Q: The target is a 2OG-Fe(II) oxygenase superfamily domain protein from Kyanoviridae, with this sequence: MICEIDLLNDEQISHITQYFKYLTFEDGTKSNLDANKVCQTVFDGPGNLDLNMYCRDIIANKLPFTASIISQIYFVKYDVGGMYDNHYDANPCGGVRSDYSMTCFLNDDYDGGELVIENERSIKLSKGKAVIYPGNLLHRVNEVKCGRRDVFVCWIEV

The starting design is a 94-residue minibinder: SEIEQMVKFLEDFGERKLDKIKVTAKEKAEIKEIIKEILEVIEKVKKMPPKEQEKKLKQIRRLLRLIVILYLSKKAQKILDQVKAELKELKKQL

Folding the sequences together gives this model.
């Protein structure tokens, strides 16, 4: 039940990436003492609210199923050396039952950074595409070797 | 400032976004009252020392995250109940 969708067109990507550069990012390890996570995530900020509303409108119109709740959108960047070791997401996650997880790829000009699900399926999509997968699956992000991996993620309760 | 942007978000939500949500008239009134209450809390927090202000702003950010999740949600009452509980707890600290 891993699904790939065309989520964003070029104009929508451009809009999001304009705001992305103004978001306040925090070291992903500052809120978690787990040394297996090297990335920067947005947690706060009023600019994030407007961008969240924008992305939520797009997601609600593009999901191949009916969602009861879509979590807050989390914007994440992985610089070179960035990674996130194998883990399971919490349930609830982001205040929402994590029936599904979504990752939307905002760029594709980087090396490494594959999303690997269940140590078996390696996913690295073109910008504007998203993957939706069950929220209870083991997954990781392989080390970024070159460039920067820009994504957003959310959780979906059905 | 962050506070100004929070106020702008809440006012826009109450004025424009609320009409896009399929909720009952009772729920719409409830949401408007919650927005009013959060705005009143923000006014009190603005007057606090910076260290205490930042602590309260973290709680307000969580409330606004729930308002974001409310948008286009099919389980509005579940989210509203959570907002009310957290707002009540925040108000006890003022």
């Amino acid at each position: 039940m891993i699904c790939e969708i065309d989520l964003l067109n070029d104009e929508q990507i451009s809009h999001i990436t304009q705001y992305f550069k103004y978001l306040t990012f925090e070291d992903g390890t500052k809120s978690n003492l787990d040394a297996n996570k090297v990335c920067q995530t947005v947690f706060d900020g009023p600019g994030n609210l407007d961008l969240n509303m924008y992305c939520r409108d797009i997601i609600a119109n593009k999901l191949p199923f009916t969602a009861s709740i879509i979590s807050q959108i989390y914007f994440v960047k992985y610089d070179v050396g960035g990674m996130y070791d194998n883990h399971y997401d919490a349930n609830p996650c982001g205040g929402v039952r994590s029936d599904y997880s979504m990752t939307c790829f905002l760029n594709d000009d980087y090396d490494g950074g594959e999303l690997v699900i269940e140590n078996e399926r390696s996913i690295k999509l073109s910008k504007g595409k998203a993957v939706i997968y069950p929220g209870n699956l083991l997954h990781r992000v392989n080390e970024v070797k070159c460039g920067r991996r820009d994504v957003f993620v959310c959780w979906i309760e059905v | 400032s962050e506070i100004e942007q929070m106020v702008k978000f809440l006012e826009d939500f109450g004025e424009r976004k609320l009409d896009k949500i399929k909720v009952t008239a009772k729920e719409k009134a409830e949401i408007k009252e919650i927005i009013k209450e959060i705005l009143e809390v923000i006014e009190k927090v603005k007057k606090m020392p910076p260290k205490e202000q930042e602590k309260k702003l973290k709680q307000i950010r969580r409330l606004l995250r729930l308002i974001v999740i409310l948008y286009l949600s099919k389980k509005a009452q579940k989210i509203l109940d959570q907002v009310k509980a957290e707002l009540k707890e925040l108000k006890k600290q003022l």

How does it sit?

A: All structures and outcomes here come from computation, with nothing measured by experiment. The binder's first and third helices cover a hydrophobic patch around the target's L49 and M53. The binder's loop from Y71 to K75 runs past target R56 and D57 to the strand carrying S68, and its fourth helix begins near target I69 and E157. Each trial is compared with the working design, the best so far.

Q: What's the binder mutation R61S likely to do to binding?

A: Likely nothing. R61, in the third helix, forms a salt bridge with target D44, whereas the short serine only grazes D44 and G45. The binder's R65 takes over the bridge, which may explain why the loss costs so little.

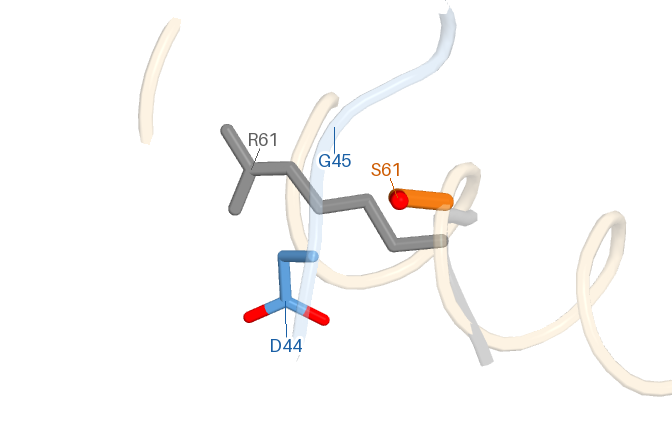
R61S near target D44 and G45, with the old side chain in gray, the new one in orange and target residues in blue. Throughout, dashed lines are the polar contacts of just the one model drawn; the text follows the consensus of the predictions, so the two can differ.

Q: Should L72N be considered a downgrade from the working design?

A: No, it is predicted to be a lateral move. The loop's leucine rests against target D57, while asparagine hydrogen-bonds to D57 and touches A60. A polar group suits an acidic neighbor, but the bond may only repay the cost of shedding water.

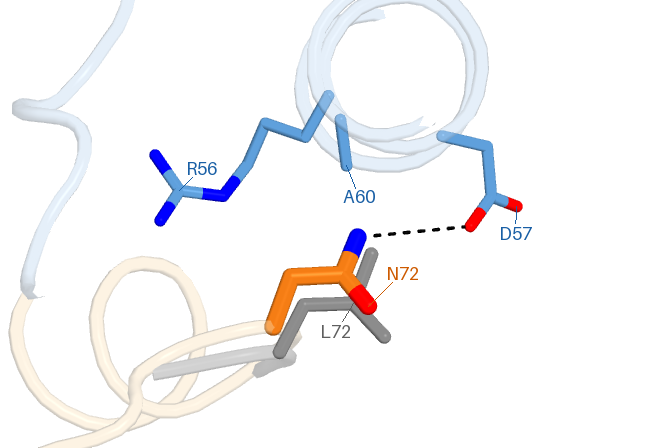
L72N with target R56, D57 and A60.

Q: Should F9H go into an affinity-maturation round?

A: No, it is predicted to undermine binding. F9, in the first helix, lies against target L49 and M53. The variant has no reliable placement, so new contacts are unknown, but a smaller, more polar ring probably suits those greasy side chains less well.

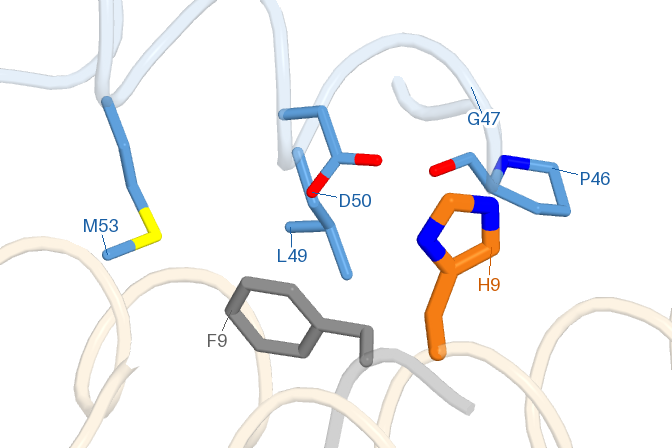
F9H among target P46, L49, D50 and M53.

Q: Would the L72A variant outcompete the working design for the target?

A: Plausibly not; they look evenly matched. Alanine gives up leucine's contact with target D57 and just brushes R56, A60 and I70. The binder's Y71 loses its hydrogen bond to D57, while its V68 gains contact with target F43. Leucine's bulk appears dispensable.

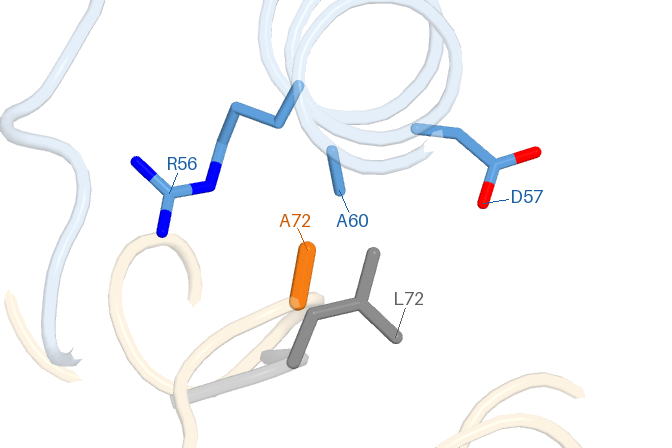
L72A beside target R56, D57 and A60.

Q: Is a variant with both Y71L and K75L worse at binding than the working design?

A: Yes, far worse by prediction. Y71 lies against target M53 and D57, hydrogen-bonding to D57 and, through its backbone, to R56. K75 lies along target S68 and I69 and forms a salt bridge with E157. Leucine side chains can make neither hydrogen bonds nor salt bridges, but with two mutations and an uncertain complex, this trial cannot divide the blame.

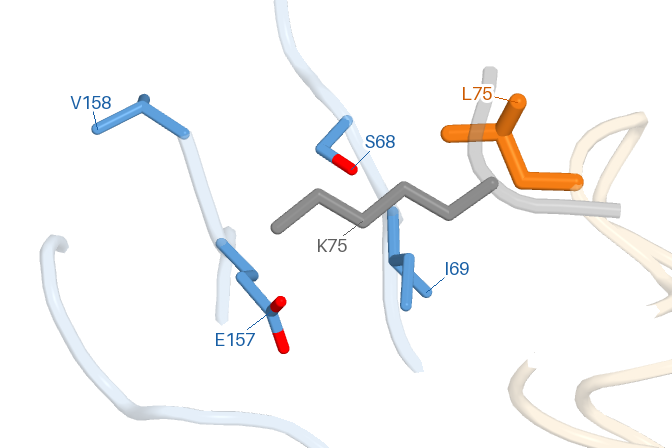
K75L with target S68, I69, E157 and V158.

Q: Does I79E disrupt the binder's association with the target?

A: Yes, severe disruption is predicted, with no dependable bound arrangement. I79, in the fourth helix, makes a hydrophobic contact with the target's I69. Glutamate would put a charge against that nonpolar side chain, which is probably costly.

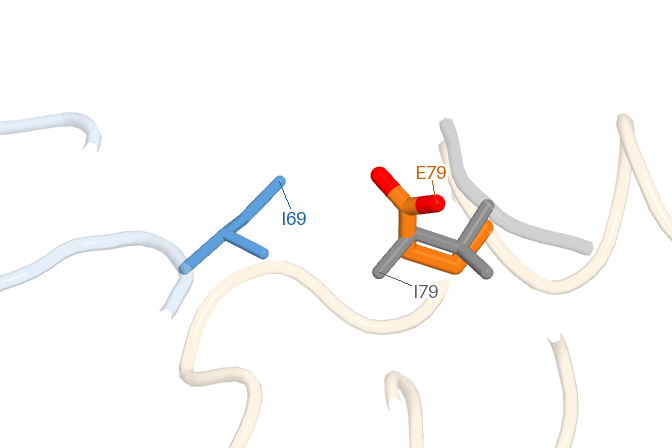
I79E next to the target's I69.

Q: What's F9V likely to do to binding?

A: Likely diminish it. Valine is hydrophobic but may be too short to reach across target L49 and M53 as phenylalanine does, though its placement is uncertain. Together with F9H, this suggests that the position needs both size and nonpolar character.

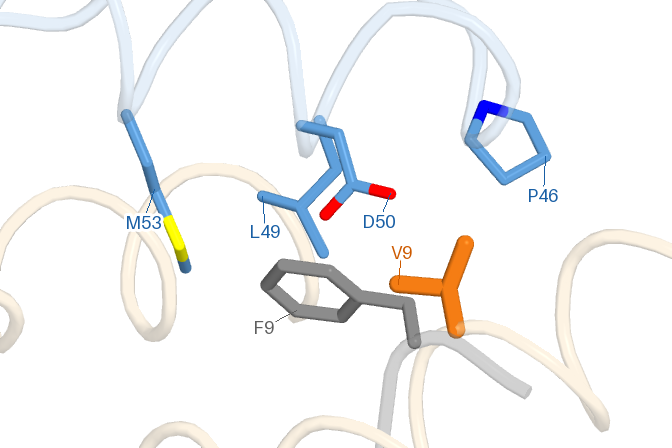
F9V with target P46, L49, D50 and M53.

Q: Would Y71E count as a downgrade from the working design?

A: Yes, a large predicted downgrade. No trustworthy complex emerges, but glutamate would remove the ring lying on target M53 and bring a negative charge to where tyrosine bonds with D57. Repulsion between the two acids is a reasonable guess.

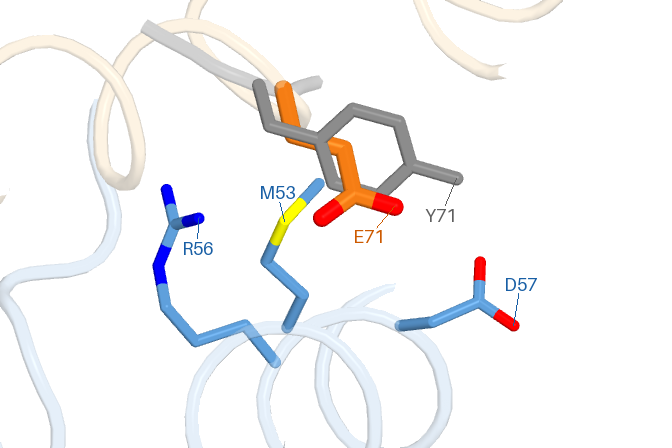
Y71E facing target M53, R56 and D57.

Q: Should I69Y and L72D go into affinity maturation together?

A: No, the pair is expected to undermine binding badly. The binder's I69 ends the third helix, touching target S71 and Q72 while its backbone bonds to R56. Tyrosine might crowd that spot, and aspartate in place of L72 might repel target D57. The binding geometry is unresolved, and neither mutation can be singled out.

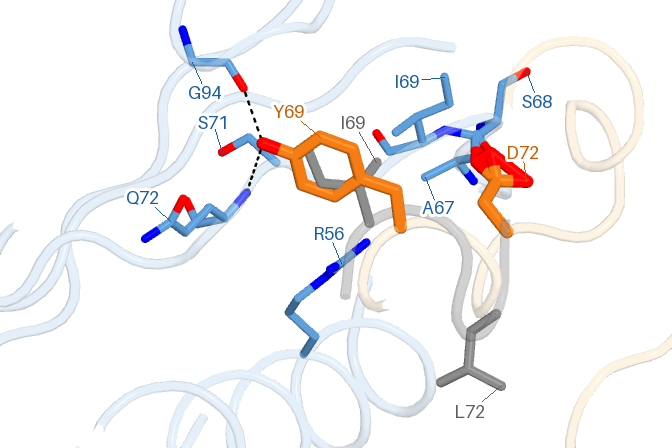
I69Y and L72D with target R56, S68, I69, S71 and Q72.

Q: Would a variant with V68P and L72I outcompete the working design?

A: No, plausibly it would lose by a wide margin, and it finds no clear way to sit. The binder's V68 nestles among target N52, M53 and R56, with a backbone hydrogen bond to R56. Proline could distort the third helix there. It is the likelier culprit, since position 72 tolerates asparagine and alanine, but isoleucine in place of L72, beside target D57, is untested alone.

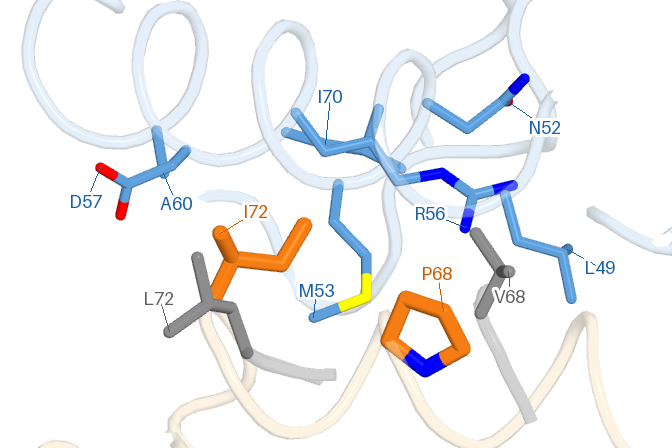
V68P and L72I with target N52, M53, R56, D57 and A60.

Q: Is the Y71V variant worse at binding than the working design?

A: Yes, it is computed to be worse. Valine has neither tyrosine's reach over target M53 nor a hydroxyl for D57. Either loss could matter, but the modelled complex is too uncertain to tell.

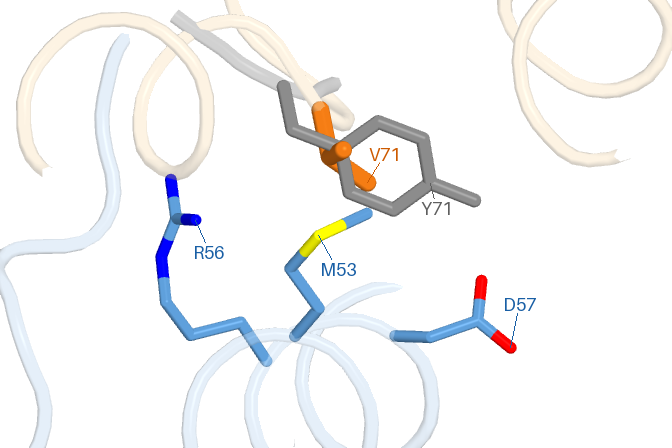
Y71V near target M53, R56 and D57.

Q: Does Y71L by itself disrupt association?

A: Yes, it is predicted to disrupt it heavily, again leaving no credible placement. Leucine could in principle cover target M53 but offers D57 nothing polar. This mutation is enough to account for the drop with Y71L and K75L together, so the effect of K75L stays unknown.

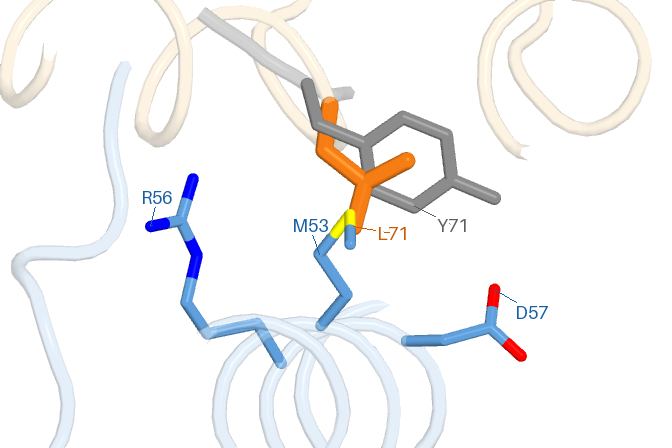
Y71L against target M53, R56 and D57.

Q: What are R61I and K74R together likely to do to binding?

A: Likely enhance it, and both are carried into the working design. Isoleucine gives up R61's salt bridge with target D44 and lightly touches G45 and P46. In the binder's loop, arginine keeps K74's contacts with target T66 and S68, including the backbone-to-backbone hydrogen bond with S68. These contacts don't explain the gain, and neither mutation can take sole credit.

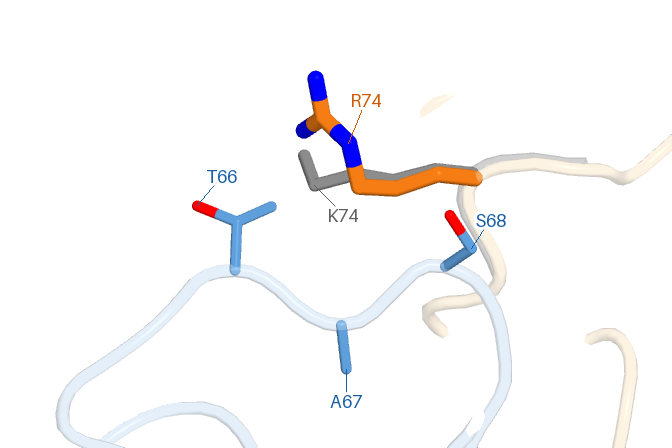
K74R alongside target T66, A67 and S68.

Q: Should the combination of I69L and S73G be considered a downgrade from the working design?

A: Yes, a predicted downgrade. The binder's new L69 touches the target's I69 and S71 but lacks isoleucine's backbone bond to R56, and glycine loses S73's hydrogen bond to the backbone of target S68. The binder's V68 shifts from target N52 toward R56, and Y71 loses its bonds to R56 and D57. The pair seems to loosen a hydrogen-bond network, though their separate shares are unknown.

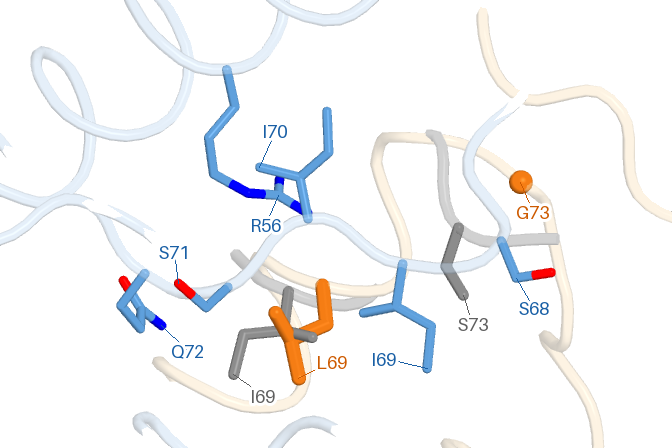
I69L and S73G with target R56, S68, I69, S71 and Q72.

Q: Should L72G go into affinity maturation?

A: Yes, it is predicted to boost binding, and it joins the working design. Glycine drops leucine's contact with target D57 and scarcely meets R56, A60 and I70, but its neighbors rearrange. The binder's S73 switches its hydrogen bond from target S68 to R56, K75 gains a backbone-to-backbone bond with S68, and I61 settles onto G45, although Y71 loses its bond to D57. Since alanine gave no gain on the earlier design, glycine's backbone freedom may matter more than small size.

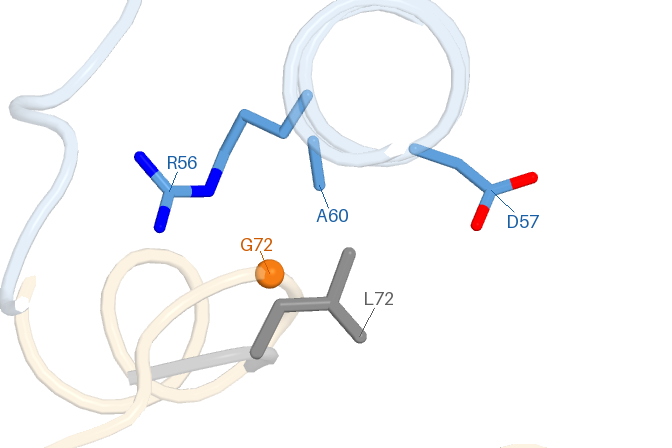
L72G by target R56, D57 and A60.

Q: Would the R65F variant outcompete the working design?

A: Yes, plausibly it would, so it becomes the working design. R65, in the third helix, hydrogen-bonds to target Q72 and the backbone of D44. Phenylalanine forfeits those bonds but still touches both residues and adds N48 and L49, while the binder's V68 loses contact with L49. Covering the edge of the hydrophobic patch with a ring seems worth more than the polar bonds.

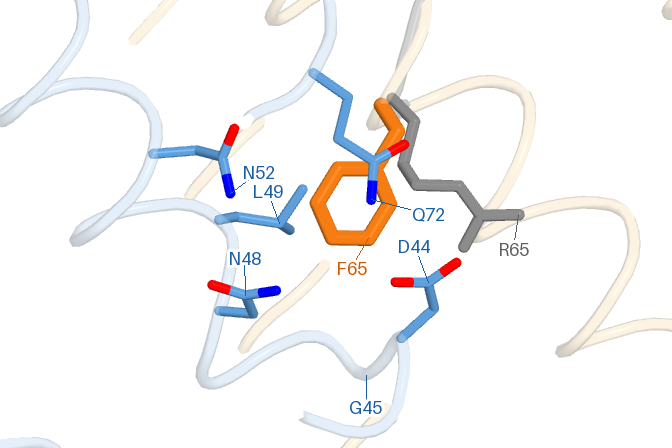
R65F amid target D44, N48, L49, N52 and Q72.

Q: Is the K17R variant worse at binding than the working design?

A: No, they're comparable in the predictions, and lysine stays. Both side chains reach from the first helix to lie against target M53, presumably using their similar hydrocarbon stems, and arginine adds no new contact.

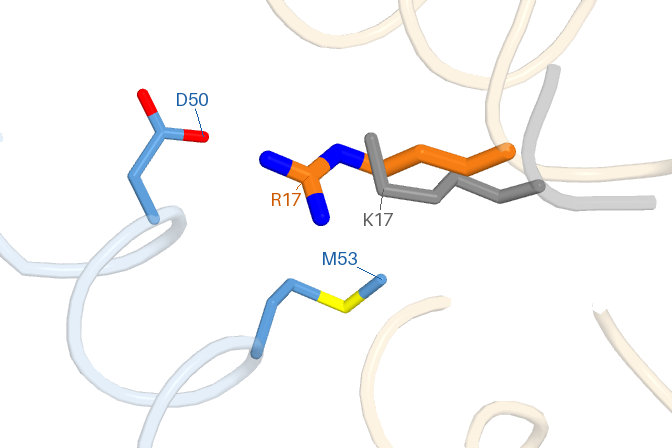
K17R with target D50 and M53.

Q: Does Y71Q disrupt association?

A: No, association is predicted to improve, and the mutation is kept. Glutamine preserves tyrosine's contacts with target M53 and D57 and the backbone bond to R56. Elsewhere, the binder's K17 gains a salt bridge with target D50, F65 reaches N52, and V68 regains L49. A slimmer side chain may let the helices seat more closely. Unlike leucine, valine and glutamate, glutamine shares tyrosine's uncharged polar tip, though those three were tried before L72G and the other retained mutations.

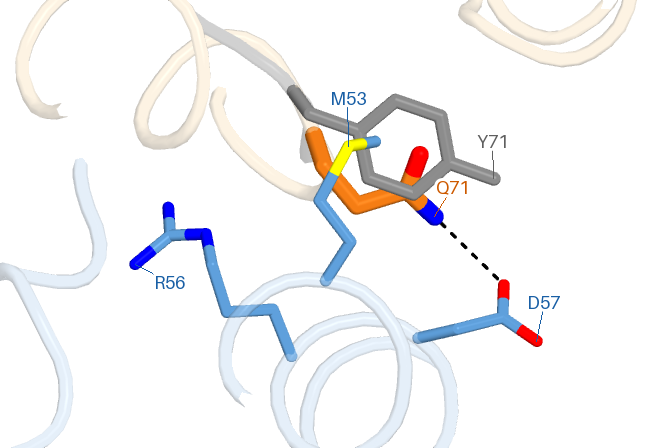
Y71Q with target M53, R56 and D57.

Q: Which design is best overall?

A: The one carrying R61I, R65F, Y71Q, L72G and K74R, which is predicted to bind far better than the start, with a confidently modelled interface.

Its sequence is: SEIEQMVKFLEDFGERKLDKIKVTAKEKAEIKEIIKEILEVIEKVKKMPPKEQEKKLKQIIRLLFLIVILQGSRKAQKILDQVKAELKELKKQL

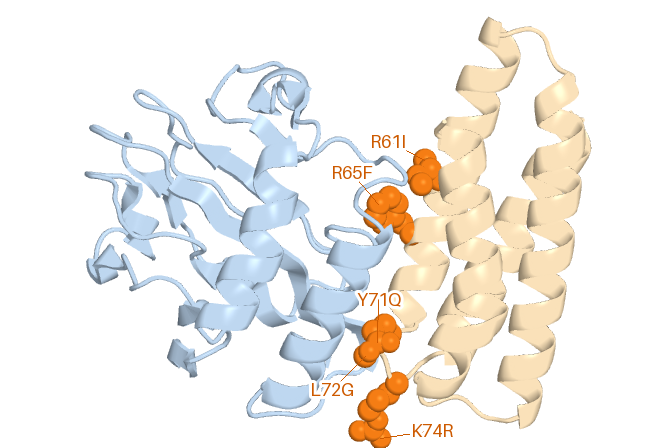
The whole final complex, with the target pale blue, the binder pale orange and side chains that differ from the start as orange spheres.

Q: What does this target want from a binder?

A: The predictions favor hydrophobic cover around target L49 and M53, supplied by the binder's F9, F13, L64, F65 and V68, with large nonpolar rings preferred at 9 and 65. They favor an uncharged, polar-tipped side chain at binder position 71 and a flexible glycine at 72. In the best model, the backbones of binder residues 68, 69 and 71 and the S73 side chain bond to target R56, while the backbones of 74 and 75 pair with target S68. Positive side chains at 17, 75 and 78 meet target D50 and E157, though their individual worth is not established, and R61's salt bridge to D44 appears expendable.

The predictions argue against a smaller or more polar residue at binder position 9, an acidic or purely aliphatic one at 71, and an acid at 79. Proline at 68, replacements of the binder's I69 and the loss of S73 also look risky, but that evidence comes only from paired mutations.